Designing a minibinder against a Thermaceae histidine kinase

The target is a multi-sensor hybrid histidine kinase from Thermaceae.

Target sequence: MSTKAQIVVEDLEAIKLYKHCDGYPAGVLPVLEPCVEAFLQRRGWDPEYLLARLVMAFGLAEEPQRQTGFLGYGLSGEWYADIEWIYRVRRDGSIEVRRTKESWWDAPEDEPWERHARLLTGEEVAEWQKAHRAEEERKAMRAFYGLEEEV

Starting binder sequence: QSVPELGQELVDLVDRYMESEAAAARVKELVALLETGKLSSAEQNAHFKEIFRLVDDHTPFEFSHGVGKAVQRFEKAVKRQGRERQAAAQ

All structures and outcomes described here are computed predictions, and none has been checked by experiment.

The first variant changes binder Phe52 to Ile and Asp56 to Ala in helix 3, and Phe61 to His in the following loop. It is predicted to be severely damaging. In the starting design, Phe52 rests against target Ala81, Asp82 and Trp105, Asp56 pairs with target Lys4 and hydrogen-bonds to the Ser2 backbone, and Phe61 lies against target His20, Cys21, Phe70 and Gly72. The variant cannot be placed reliably on the target, so its contacts offer no explanation. The starting design remains the parent sequence, on which the next variant is built.

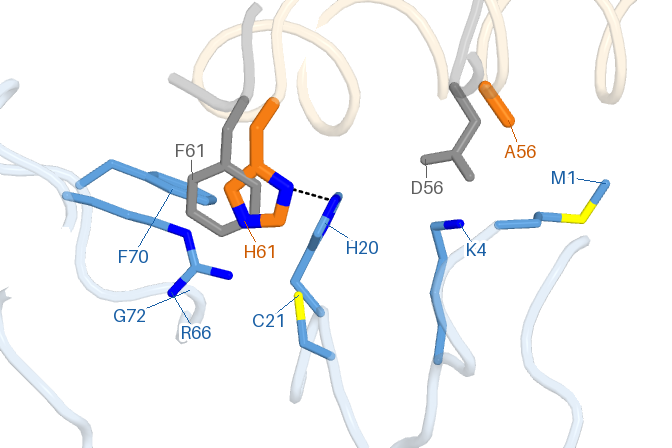
Phe61 to His and Asp56 to Ala, with old side chains in gray, new ones in orange, and target residues including Lys4, His20 and Phe70 in blue. Only one of the repeated predictions is pictured each time, with dashes for its possible hydrogen bonds; only those that persist from model to model count as bonds in the text.

Combining Asn45 to Lys in helix 3, Phe61 to Tyr, and Lys76 to Met in helix 4 comes out behind in the prediction. Lys45 replaces a hydrogen bond to target Asp106 with a salt bridge, but binder Ser41 and Lys79 lose their bonds to that residue. Tyr61 no longer reaches target Gly72, and uncharged Met76 trades a salt bridge with target Glu78 for simple contact with Glu109.

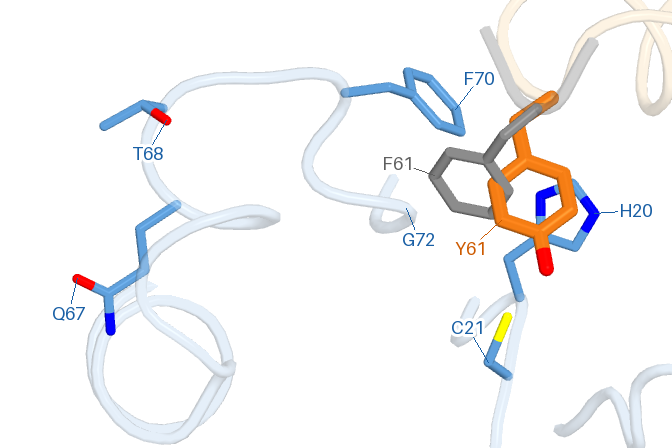
Phe61 to Tyr, with target His20, Cys21, Phe70 and Gly72.

A variant with Ser41 to Tyr, Asn45 to Met and Phe61 to Val is inferior by the score. On helix 3, Tyr41 keeps a hydrogen bond to target Asp106, while Met45 gives one up and leans against target Trp105 and Asp106. The small Val61 only grazes target His20 and Phe70, so lost aromatic packing may contribute.

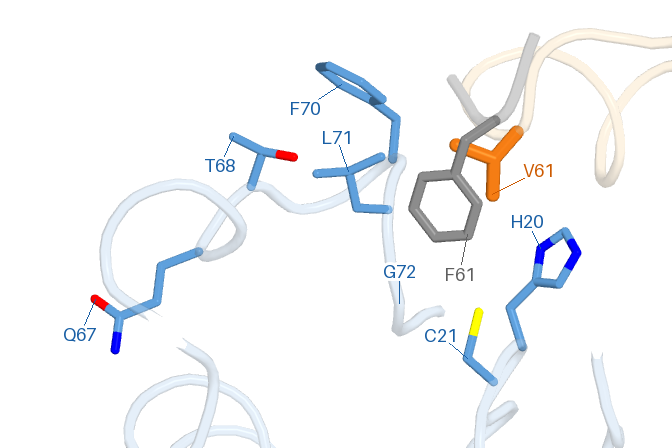
Phe61 to Val, with target His20, Cys21 and Phe70.

His47 to Met and His58 to Asn in helix 3, together with Glu75 to Tyr in helix 4, are predicted to be highly advantageous. Positions 47 and 58 make no lasting target contact before or after. Glu75 hardly reaches target Ala81 and Trp105, whereas Tyr75 packs against both and hydrogen-bonds to the Trp105 backbone. An aromatic ring plausibly suits these nonpolar neighbors better than a carboxylate, although its effect is not isolated. Binder Ser64 and Lys79 lose hydrogen bonds to target His20 and Trp105, respectively. All three substitutions enter the parent sequence.

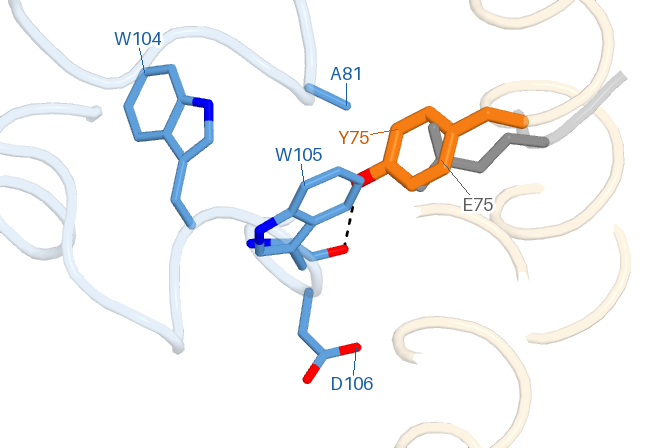
Glu75 to Tyr, with target Ala81, Trp104, Trp105 and Asp106.

Lys79 to Asp, in helix 4, is predicted to impair binding greatly. The salt bridge with target Asp106 disappears, and the reversed charge probably repels its former partner. Binder Ser41 also loses its hydrogen bond to Asp106, and binder Asn45 its contact with target Trp105. A new salt bridge from binder Lys76 to target Glu109 does not compensate.

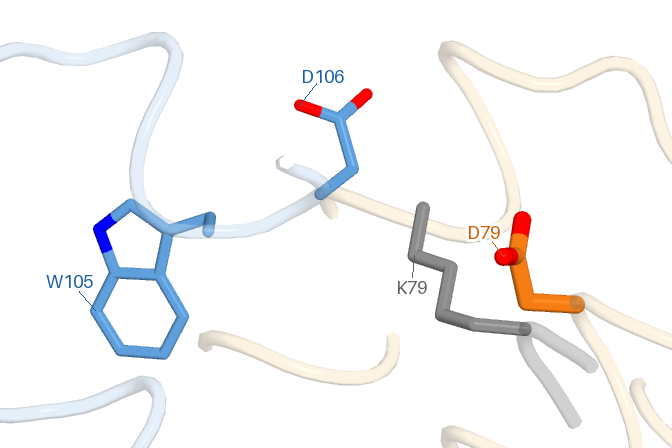
Lys79 to Asp, with target Trp105 and Asp106.

With Ser41 to Arg, Asp56 to Ile and Glu62 to Asp, the design falls far behind in the prediction. Arg41 touches target Asp106 without serine's hydrogen bond. Nonpolar Ile56 sits against target Lys4 but can neither pair with its charge nor bond to the Ser2 backbone. In the loop, the shorter Asp62 scarcely reaches target Phe70, and elsewhere binder Tyr75 loses its packing against target Trp105. Any of these losses could matter.

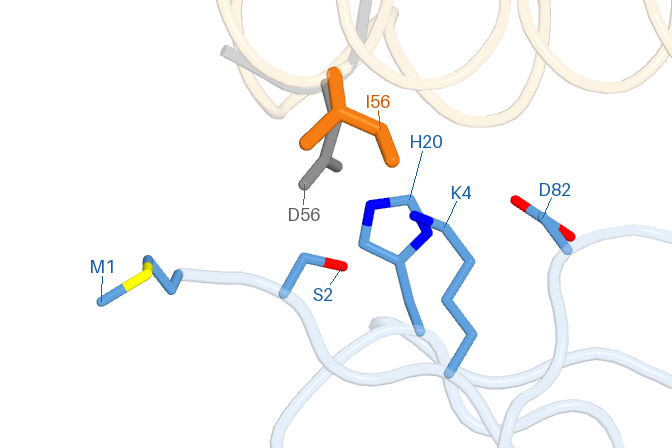
Asp56 to Ile, with target Ser2, Lys4 and His20.

The combination of Glu19 to Gln, Phe61 to Met and Gln72 to His is predicted to be neutral. Position 19, in a loop, does not engage the target. Met61 retains target His20 and Phe70 but lets go of Cys21 and Gly72. On helix 4, His72 stays against target Tyr80 and exchanges a hydrogen bond to the Ala81 backbone for bonds to Glu78 and the Trp79 backbone. Gains and losses may cancel, and the parent sequence is kept.

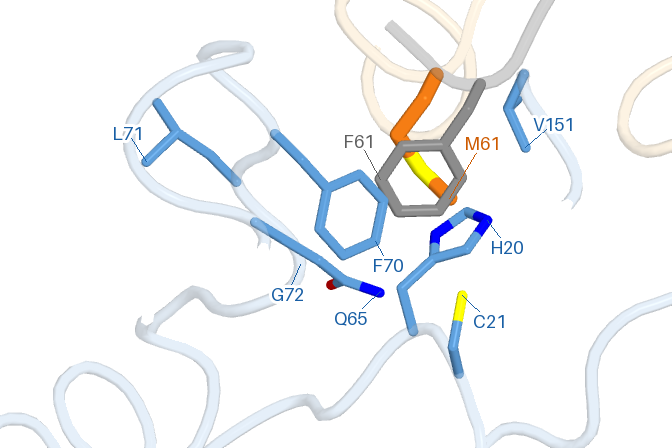
Phe61 to Met, with target His20, Cys21, Phe70 and Gly72.

Changing His65 to Val in helix 4 is predicted to be tolerated, with no real gain. Histidine lies against target Tyr18 and Tyr80, while valine meets target His20 instead. Binder Phe61 picks up target Leu71, but binder Arg53 leaves target Met1 and binder Asp56 loses its bond to target Ser2. The ring at position 65 thus seems dispensable, though it stays in the parent sequence.

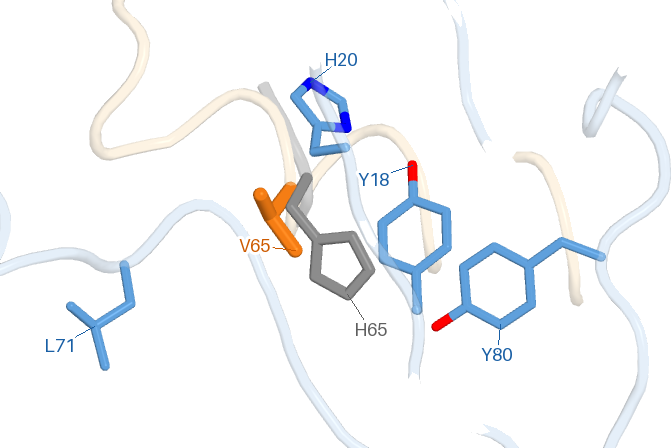
His65 to Val, with target Tyr18, His20, Leu71 and Tyr80.

Together, Phe48 to Val, Phe61 to Tyr and Lys76 to Met are predicted to be strongly deleterious. On helix 3, Val48 keeps little of phenylalanine's contact with target Trp105, and nearby binder Phe52 loses target Ala81. Tyr61 exchanges target Phe70 for Leu71. Met76 touches target Glu109 but forfeits the Glu78 salt bridge and a hydrogen bond to the Trp79 backbone. Thinner packing and lost polar bonds may both contribute.

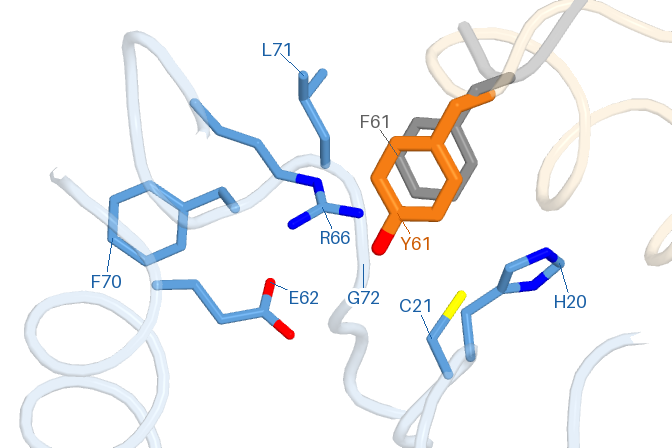
Phe61 to Tyr, with target His20, Cys21, Phe70 and Leu71.

On its own, Lys76 to Phe is inferior by the score. The ring merely brushes target Glu78 and Trp79, where lysine supplies a salt bridge and a backbone hydrogen bond. This acidic part of the target appears to prefer a flexible, positive side chain to hydrophobic bulk.

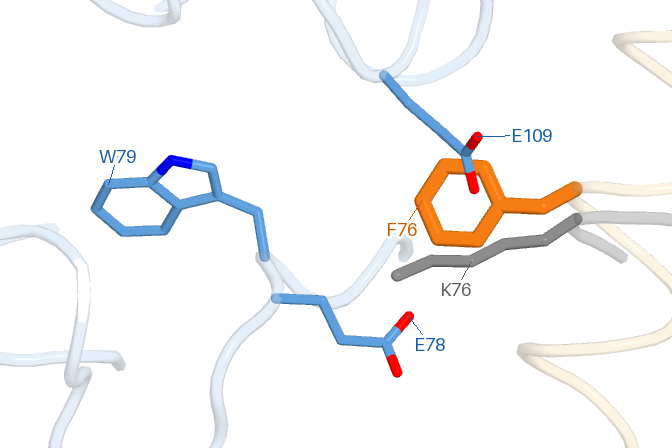
Lys76 to Phe, with target Glu78, Trp79 and Glu109.

The single substitution Gln72 to Asn comes out ahead in the prediction. Asparagine preserves the contact with target Tyr80 and the hydrogen bond to the Ala81 backbone, and adds one to the Trp79 backbone. With a side chain one carbon shorter, the same amide group presumably lines up better with this stretch of target main chain. Asn72 joins the parent sequence.

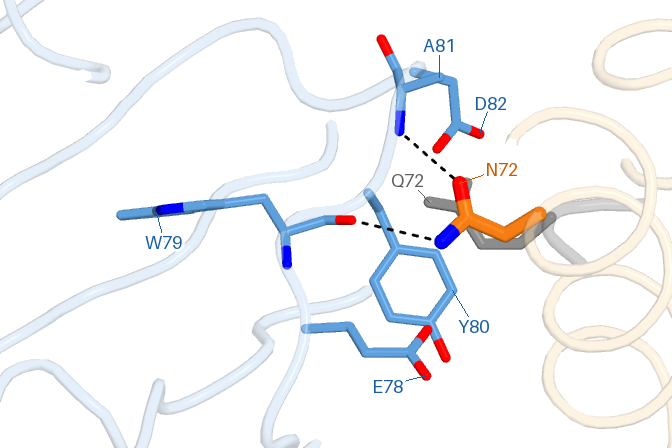
Gln72 to Asn, with target Trp79, Tyr80 and Ala81.

In helix 3, Phe52 to Met is predicted to be very damaging. Methionine keeps contact with target Asp82 but loses Ala81 and Trp105, and binder Phe61 parts from target Phe70. Hydrophobic character alone seems insufficient here, as a flexible chain does not cover the surface that a broad, flat ring does.

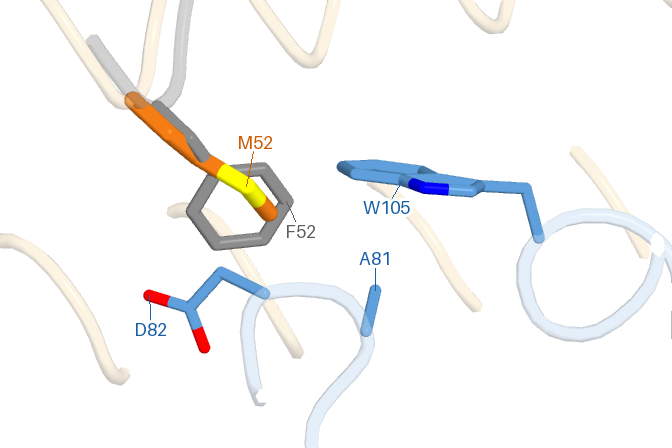
Phe52 to Met, with target Ala81, Asp82 and Trp105.

A variant carrying Phe61 to Met, Asn72 to His and Lys76 to Arg is predicted to impair binding. Met61 loses target Gly72, His72 bonds to target Glu78 in place of the Ala81 backbone, and Arg76 only skims target Glu78 and Glu109. Met61 and His72 appeared earlier in a neutral variant, but histidine now displaces the more favorable asparagine, which may explain part of the difference.

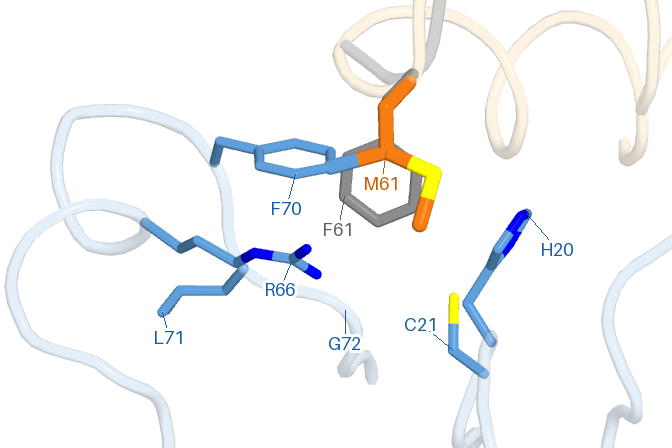
Phe61 to Met, with target His20, Cys21, Phe70 and Gly72.

Taken alone, Lys76 to Arg comes out about level in the prediction. Arginine forms salt bridges with target Glu78 and Glu109 but lacks lysine's bond to the Trp79 backbone, and binder Phe61 loses target Phe70. Either positive residue appears to serve, so arginine by itself is unlikely to explain the preceding result. Lys76 is retained.

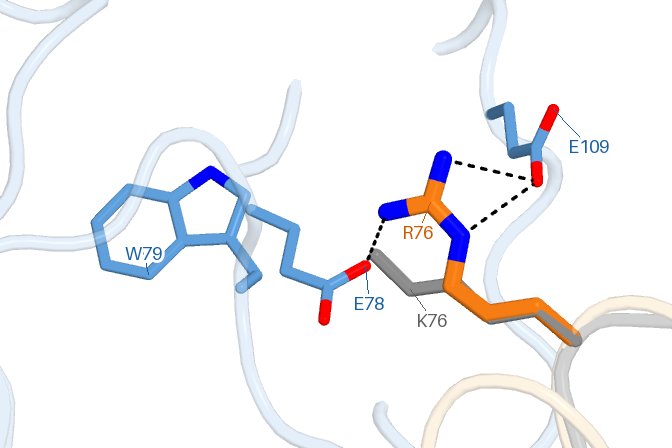
Lys76 to Arg, with target Glu78, Trp79 and Glu109.

Further along helix 4, Arg80 to Asn is predicted to be neutral. The salt bridge with target Glu109 is lost, and asparagine finds no regular partner. That ion pair apparently adds little, perhaps because water competes well for both charges. The parent sequence is unchanged.

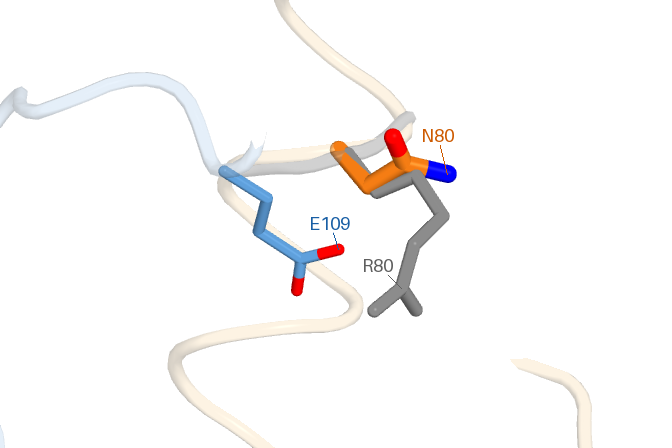
Arg80 to Asn, with target Glu109.

The best design overall carries His47 to Met, His58 to Asn, Gln72 to Asn and Glu75 to Tyr. It is far superior to the start by the score, and its interface is modelled with confidence.

Final binder sequence: QSVPELGQELVDLVDRYMESEAAAARVKELVALLETGKLSSAEQNAMFKEIFRLVDDNTPFEFSHGVGKAVNRFYKAVKRQGRERQAAAQ

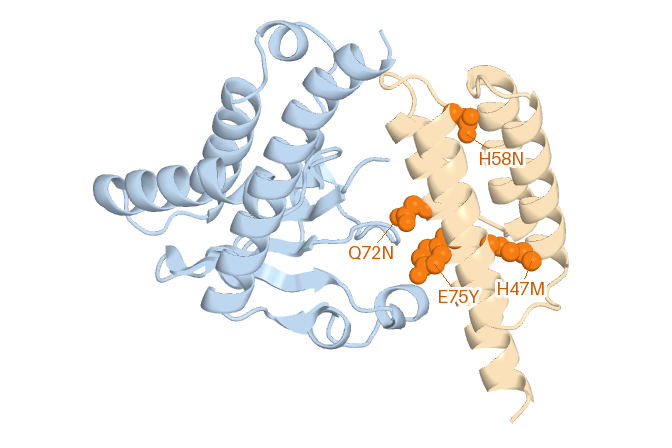
The final complex, with the target pale blue, the binder pale orange, and side chains that differ from the start as orange spheres.

The predictions favor a binder that surrounds target Trp105 with aromatic side chains at positions 48, 52 and 75, with the most direct evidence for Phe52. They favor a short amide at binder position 72, bonding to the backbone of target Trp79 and Ala81, and positive charges at binder positions 76 and 79, facing target Glu78 and Asp106. Keeping binder Ser41, Asn45 and Asp56 for their polar bonds and Phe61 for its packing also looks favorable, although these are only changed in combination. Binder positions 65 and 80 appear more forgiving. The clearest things to avoid, by these predictions, are replacing the ring at 52 with a flexible chain, reversing the charge at 79, and putting a hydrophobic residue at 76.